Scientist: The target is a DUF3791 domain-containing protein from Parabacteroides: MTLEEKKMEFVVFCIENVAEQLNELPENIYSRLNNLGLIDDLLFDCYEVLHTQSKQHITEDIILALKNREKGEISQ

The starting binder is a nanobody: EVKLVESGGGLVQPGGSLRLSCAASGFTSRIYINGWYRQTPGKQRDLVAEITSKGHLFYGDSVKGRFTISRDNTKNTVYLQMNSLKPEDTAVYYCARLELSPGSTEQYWGQGTQVTVSS

Folding the sequences together gives this model.
């Protein structure tokens, strides 16, 4: 499996776990992450280290990053 | 030991410019996210801008087009160029670094630098 294929599997894993924790549809989680650039900036850019952490830590990191960037859009 | 030191804050008139610097020392990870946050009294810290170790950028909506984050890897320093400053930009600005190492993720903060935009 290529590195690109491993990263895509990791993205799917992350989206499903965040969706489960937030009780939201995976496609909504994907849209929010993608629209805020977090697929690239967090999941791809940090893949080498991030994918080695526990499911719970990964999920919490993504939710925090999502919260921080969403506040930057709606802080009016 | 790790350290982030901000500088460049001060008093400036509306429409003016400031450049903030954040000098990093003691960090060893090659995978990290640098950022600038700001905080007014009684409120949470808000994300202003981020730059990843691979060069991807993010800006909060209220600063897009006015602020620019950049990094000088030879000096281990991250900058925030702030143009067209408004009174609403008045805050303590914090440098932040999300350090990613095998088995751990740690968020580090500087002590903050005051930016005041007032006539």
């Amino acid at each position: 499996m290529t590195l690109e294929e491993k990263k895509m599997e990791f993205v799917v894993f992350c989206i499903e776990n965040v969706a489960e924790q937030l009780n939201e549809l995976p496609e909504n989680i994907y849209s929010r992450l993608n629209n805020l650039g977090l697929i690239d900036d967090l999941l791809f850019d940090c893949y080498e280290v991030l994918h080695t952490q526990s499911k719970q830590h990964i999920t919490e990191d993504i939710i925090l990053a999502l919260k921080n960037r969403e506040k930057g859009e709606i802080s009016q | 030991e790790v350290k982030l030191v901000e500088s460049g804050g001060g008093l400036v008139q509306p429409g003016g410019s400031l450049r903030l610097s954040c000098a990093a020392s003691g960090f060893t990870s090659r995978i990290y996210i640098n950022g600038w946050y700001r905080q007014t009294p009684g409120k949470q810290r808000d994300l202003v801008a981020e730059i990843t170790s691979k060069g991807h950028l993010f800006y909060g909506d209220s600063v897009k087009g006015r602020f620019t984050i950049s990094r000088d890897n030879t000096k281990n320093t991250v900058y925030l160029q702030m143009n067209s400053l408004k009174p609403e930009d008045t805050a303590v600005y914090y440098c932040a670094r999300l350090e990613l190492s095998p088995g751990s993720t740690e968020q580090y903060w500087g002590q903050g630098t005051q930016v005041t935009v007032s006539s």

Numbering each chain sequentially, how does it sit?

Colleague: CDR1 lies against target Cys46 and Val49, CDR2 meets target Asp41, Asp45 and Arg69, and CDR3 reaches target Leu50, Gln53 and Asp61. The framework adds contacts around target Asn68 and Lys71. All structures and binding effects here are computed predictions, not laboratory measurements.

Scientist: Take each nanobody variant against the incumbent, the best design so far. Gain, loss or no change from Phe58Leu?

Colleague: A large predicted loss. Phe58 in CDR2 rests against target Arg69, and with leucine no reliable pose emerges. A flat ring probably supports the arginine better than a branched chain.

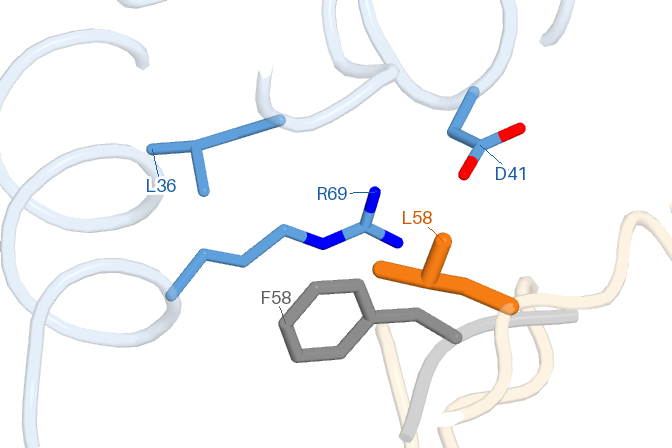
Phe58Leu, with the old side chain gray, the new one orange, and target Leu36, Asp41 and Arg69 blue. Here and below, any dashes link polar atoms that lie close in one sampled model; only those that persist from model to model count as bonds in the text.

Scientist: Should Ile31Val, Phe58Tyr and Ser101Val together enhance or reduce affinity?

Colleague: They are expected to enhance it, making this the incumbent. Val31 adds target Glu48 to its contacts, while Tyr58 keeps target Arg69 and reaches Leu36. Position 101, previously just grazing the target, gains a backbone hydrogen bond to its Gln53. This variant alone cannot divide the credit.

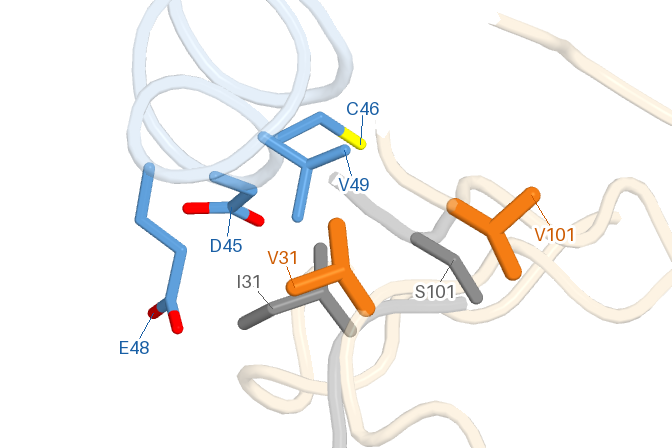
Ile31Val and Ser101Val, with target Asp45, Cys46, Glu48 and Val49.

Scientist: Would the reversal Val31Ile bind less well than the incumbent?

Colleague: Yes, less well, by prediction. Isoleucine still meets target Cys46 and Val49 but loses Glu48. The smaller valine seems to fit better, and stays.

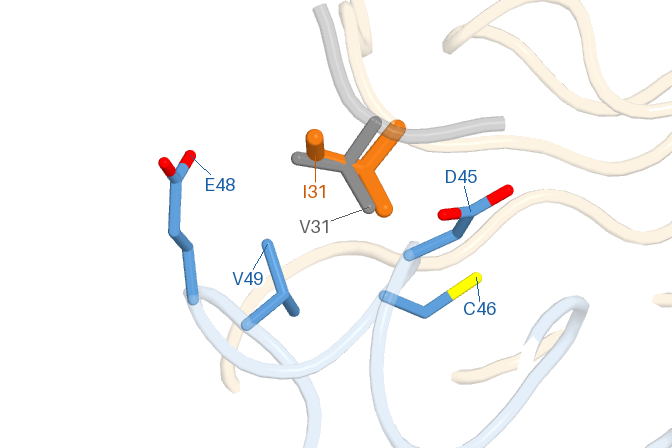
Val31Ile, with target Cys46, Glu48 and Val49.

Scientist: Does combining Tyr58Ala, Leu100Asn and Pro102Leu damage binding?

Colleague: It does; predicted binding suffers badly, leaving no dependable pose. Alanine removes the ring against target Leu36 and Arg69, and polar asparagine replaces a leucine against target Cys46, Val49 and Leu50. Pro102 makes little contact, but no mutation can be singled out.

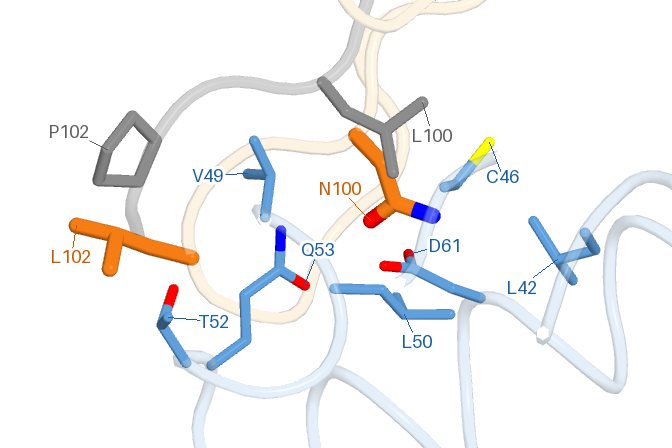
Leu100Asn and Pro102Leu laid onto the incumbent's pose, with target Cys46, Val49, Leu50 and Thr52.

Scientist: With Gln107Leu, does the nanobody hold on any differently?

Colleague: Yes, its modelled hold is far weaker and its placement uncertain. Gln107 in CDR3 only brushes target Leu64 and Asn68, so the contacts don't explain a loss this large.

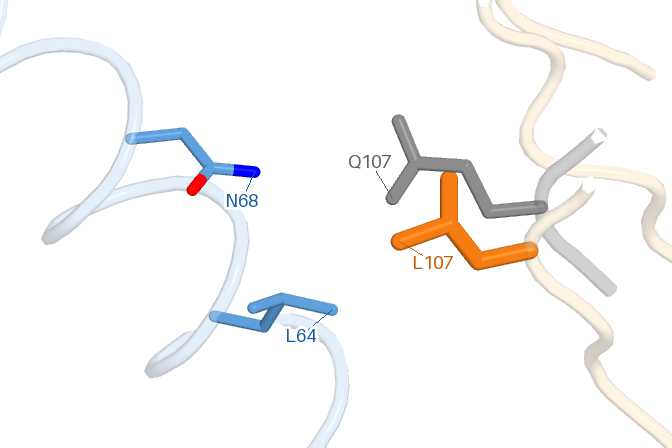
Gln107Leu, with target Leu64 and Asn68.

Scientist: Is it true that Glu50Asp binds more poorly than the incumbent?

Colleague: Yes, far more poorly in the prediction, with no settled pose. Glu50 in CDR2 forms a salt bridge with target Arg69. Aspartate keeps the charge but is one carbon shorter, so reach probably matters.

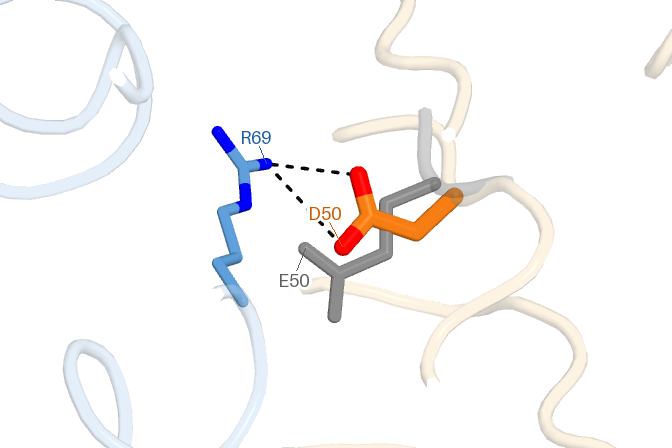
Glu50Asp, with target Arg69.

Scientist: Gain, loss or no change from Ile33Leu, Lys54His and Thr105Ser?

Colleague: A large computed loss, without a trustworthy pose. In the incumbent, Ile33 touches target Cys46, Lys54 lies against target Asp45, and Thr105 hydrogen-bonds to target Asp61. Altered branching, reduced positive charge and a missing methyl could each contribute.

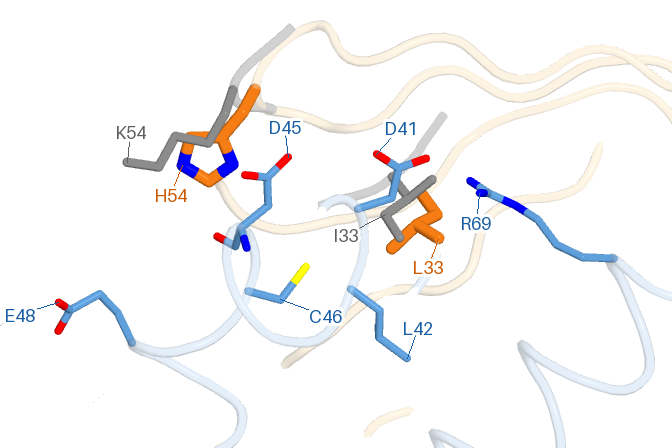
Ile33Leu and Lys54His, with target Asp41, Asp45 and Cys46.

Scientist: Is Arg30Asn with Leu100Glu expected to enhance or reduce affinity?

Colleague: To reduce it sharply, with no reliable pose predicted. Asparagine cannot keep Arg30's salt bridge to target Glu48, and glutamate brings charge to the hydrophobic patch around target Val49. Either might be responsible.

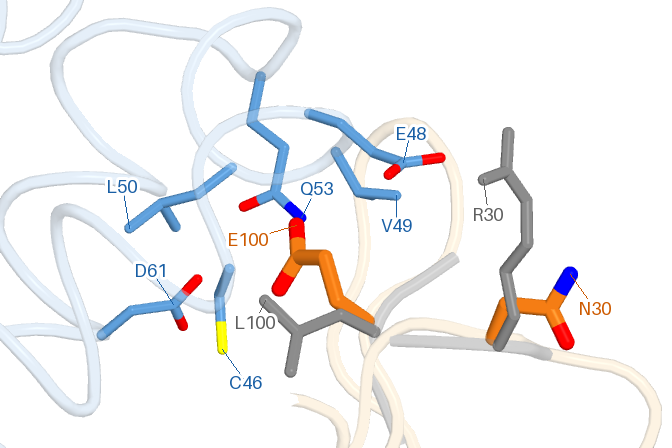
Leu100Glu and Arg30Asn laid onto the incumbent's pose, with target Cys46, Glu48, Val49 and Leu50.

Scientist: Would Ile33Leu alone bind less well?

Colleague: Yes, predicted binding is weaker. Isoleucine sits against target Cys46, whereas leucine only skims it and target Asp41, Leu42 and Arg69. The two are equal in size, which points to shape.

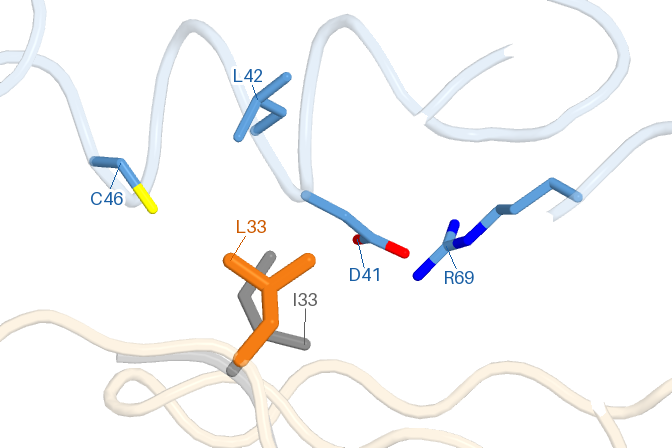
Ile33Leu, with target Asp41, Leu42, Cys46 and Arg69.

Scientist: Does Gln107Thr damage binding?

Colleague: It does; modelled binding suffers. Threonine loses the light touch on target Leu64 and Asn68, and nanobody Tyr37 stops packing against that asparagine. Since leucine also fares poorly, both length and polarity may count here.

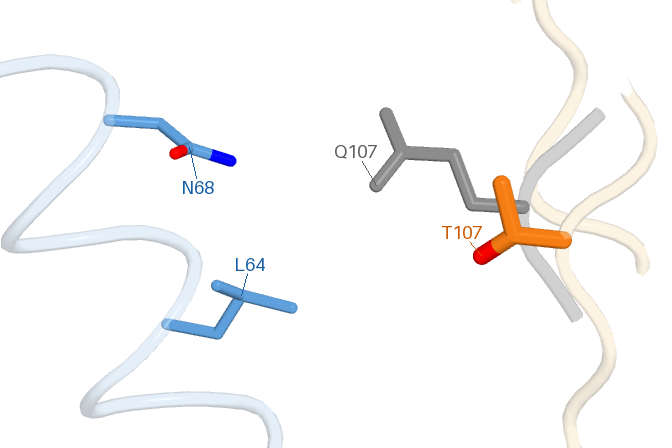
Gln107Thr, with target Leu64 and Asn68.

Scientist: If we swap in Ile33Leu, Tyr58Phe and Ser104Ile, does the hold change?

Colleague: Yes, it is predicted to weaken greatly, with no clear pose. Ile33Leu is already unfavorable alone. Phenylalanine drops the hydroxyl that may help reach target Leu36, and isoleucine adds bulk where Ser104 has a backbone hydrogen bond to target Gln53. Their shares are unresolved.

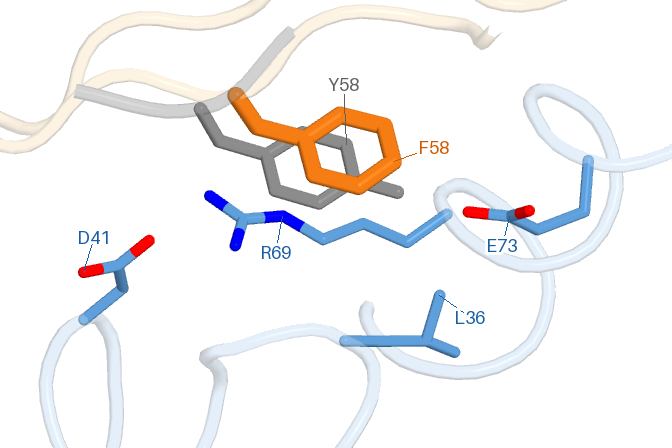
Tyr58Phe, with target Leu36, Asp41, Arg69 and Glu73.

Scientist: Is it fair to say Tyr58Ser binds more poorly?

Colleague: Yes, far more poorly as modelled, and the pose becomes uncertain. Serine keeps a hydroxyl but lacks the ring spanning target Leu36 and Arg69, again suggesting that aromatic surface matters.

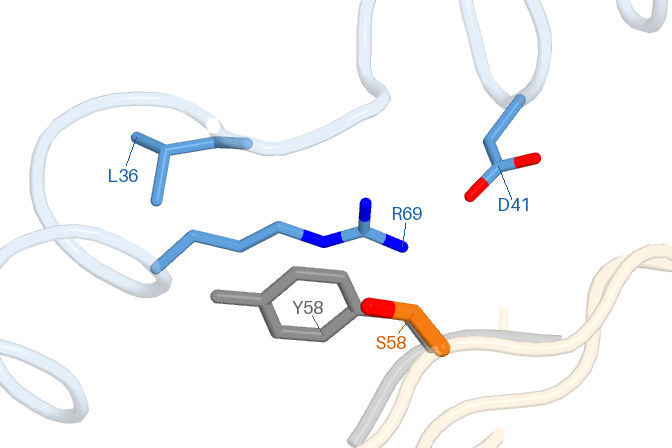
Tyr58Ser, with target Leu36, Asp41 and Arg69.

Scientist: Gain, loss or no change from His56Lys?

Colleague: A predicted gain, and a new incumbent. Histidine in CDR2 hydrogen-bonds to target Asp45, while lysine forms salt bridges with both Asp41 and Asp45. A long, positive side chain apparently suits this acidic pair enough to offset contacts lost by nanobody Ile33 and Thr52.

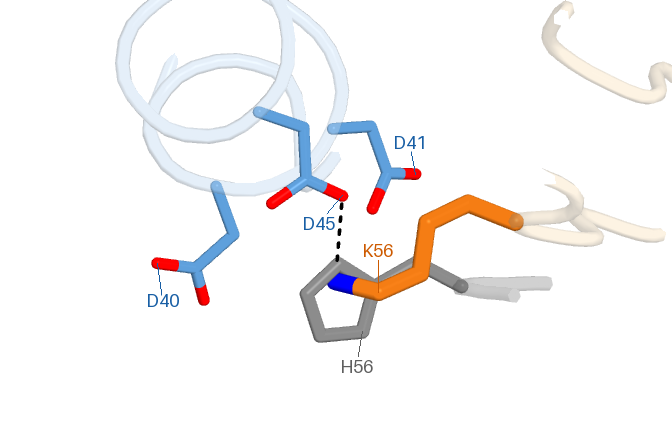
His56Lys, with target Asp40, Asp41 and Asp45.

Scientist: Should Glu50Asp, Leu57Asp and Leu100Trp enhance or reduce affinity?

Colleague: A steep reduction is expected, with no dependable pose. Glu50Asp, harmful alone, shortens the partner of target Arg69. Tryptophan may crowd the spot where Leu100 now meets target Leu42 and Asp61. Nanobody Leu57 has no stable contact to lose.

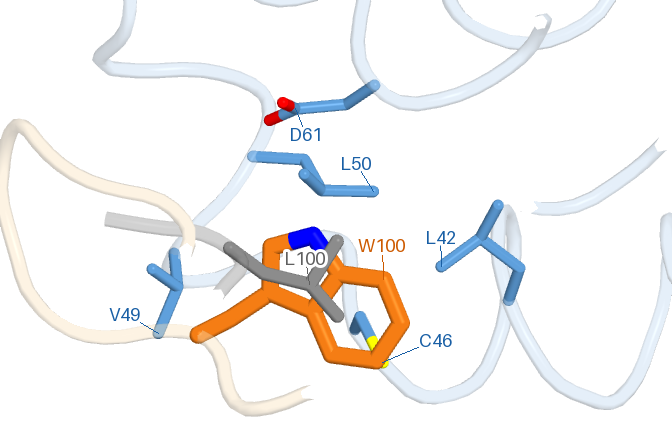
Leu100Trp, with target Leu42, Cys46 and Asp61.

Scientist: Would Val101Ser with Thr105Pro bind less well than the incumbent?

Colleague: No, it is predicted to bind far better, and takes over. Where valine only grazes the target, Ser101 lies against target Gln53 and hydrogen-bonds to target Asp61. Pro105 gives up threonine's hydrogen bond to that aspartate but keeps the packing on target Glu60, Asp61 and Leu64, perhaps stiffening CDR3. The pose shifts, and framework Tyr37 and Leu47 gain hydrogen bonds to target Asn68 and Lys71. Neither mutation can claim sole credit.

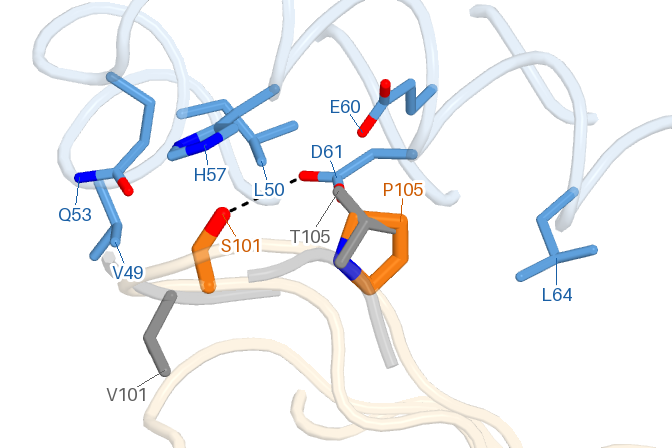
Thr105Pro and Val101Ser, with target Gln53, Glu60, Asp61 and Leu64.

Scientist: Does Lys56Arg damage binding?

Colleague: It doesn't; predicted binding is about the same. In this pose lysine touches target Asp41 and Asp45 but forms a salt bridge only with Asp45. Arginine bridges both without evident benefit, so positive charge may suffice. Lysine stays.

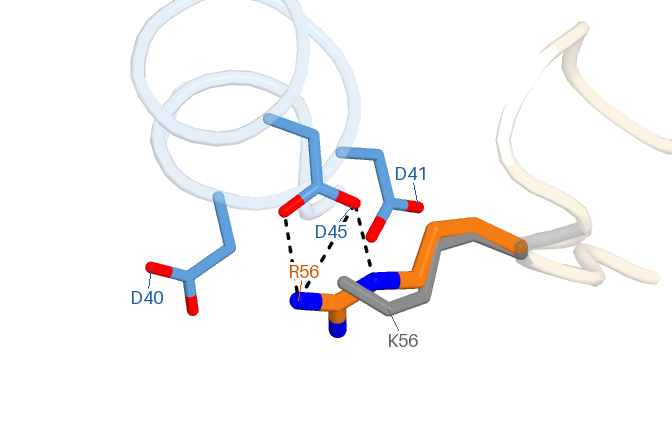
Lys56Arg, with target Asp40, Asp41 and Asp45.

Scientist: With Val31Gln and Gly103Arg, does the nanobody hold on differently?

Colleague: Yes, it loses much of its predicted hold. Gln31 gains a hydrogen bond to the backbone of target Val49 but loses valine's contact with target Leu50. Arg103 finds no lasting partner, forfeiting glycine's backbone hydrogen bond to target Gln53. The pose shifts, and those Tyr37 and Leu47 framework bonds disappear. Either mutation could be the cause.

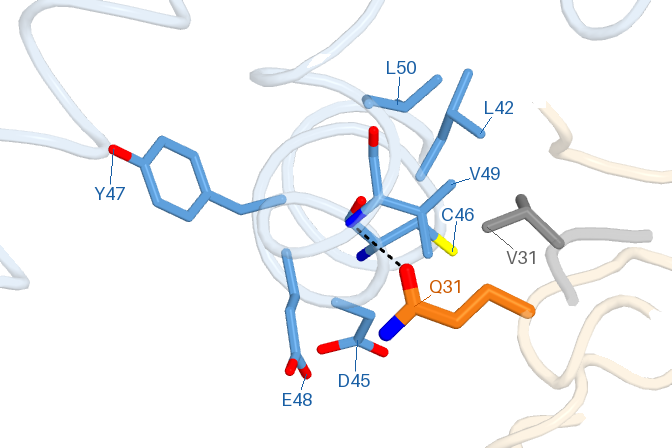
Val31Gln, with target Cys46, Val49 and Leu50.

Scientist: Is it true that Leu100Tyr binds more poorly?

Colleague: Yes, far more poorly by prediction, with no convincing pose. Leu100 sits against target Asp61, probably with too little room for an aromatic ring.

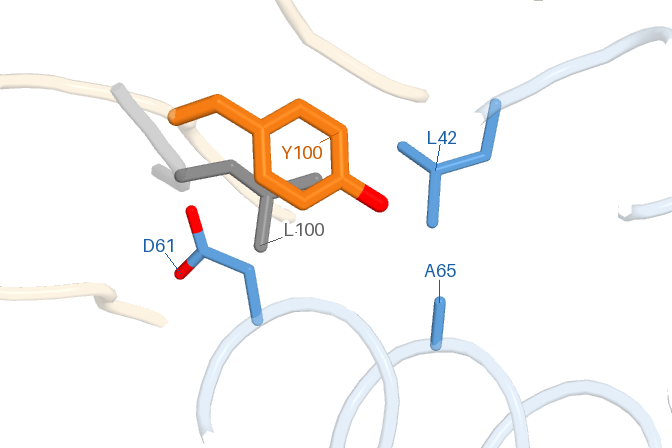
Leu100Tyr, with target Leu42, Asp61 and Ala65.

Scientist: Gain, loss or no change from Val31Lys with Tyr58Asp?

Colleague: A large predicted loss, and the pose is unresolved. Val31 covers target Cys46, Val49 and Leu50, while Tyr58 covers target Leu36 and Arg69. Both mutations replace packing surface with charge, which is plausibly costly to bury.

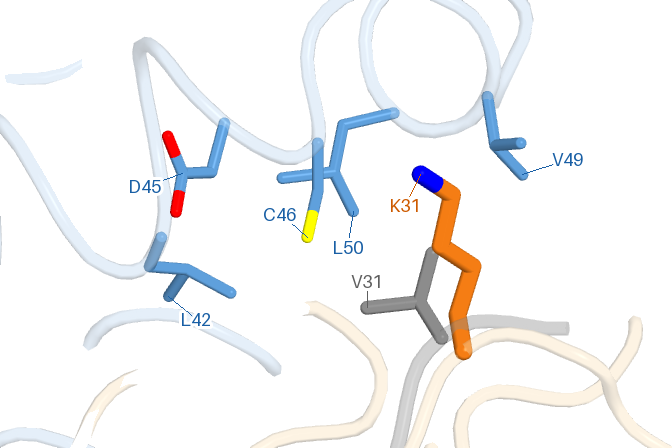
Val31Lys laid onto the incumbent's pose, with target Cys46, Val49 and Leu50.

Scientist: Which design ranks best overall?

Colleague: The one carrying Ile31Val, His56Lys, Phe58Tyr and Thr105Pro, with serine back at 101. It has a confidently modelled interface and is predicted to bind far better than the start: EVKLVESGGGLVQPGGSLRLSCAASGFTSRVYINGWYRQTPGKQRDLVAEITSKGKLYYGDSVKGRFTISRDNTKNTVYLQMNSLKPEDTAVYYCARLELSPGSPEQYWGQGTQVTVSS

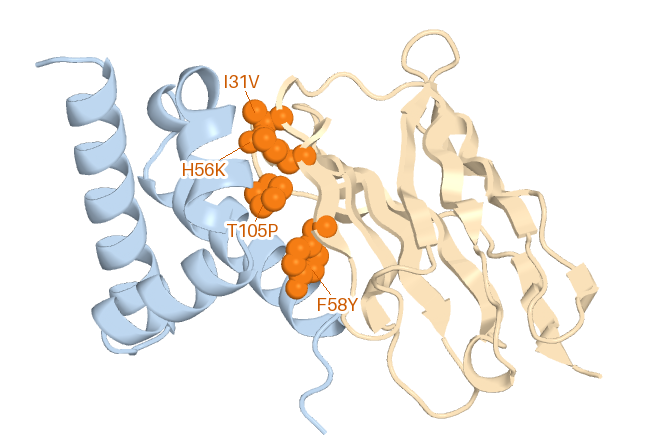
The final complex, target pale blue and nanobody pale orange, with side chains that differ from the start as orange spheres.

Scientist: So what does this target want from a binder?

Colleague: In CDR2, the predictions favor an aromatic ring at 58, with tyrosine reaching target Leu36 and Arg69, glutamate at 50 for that same arginine, and lysine or arginine at 56 facing target Asp41 and Asp45. In CDR1, they favor compact, hydrophobic valine at 31 against target Cys46, Val49 and Leu50. In CDR3, they favor leucine at 100, Ser101 together with Pro105 around target Asp61, and glutamine at 107, which joins framework Tyr37 in hydrogen-bonding to target Asn68.

They argue against removing the ring at 58, shortening 50, putting leucine at 33, or replacing 107 with leucine or threonine. Bulky rings at 100 also fare poorly, as do polar or charged residues at 31 and 100, though the latter appear only alongside other mutations.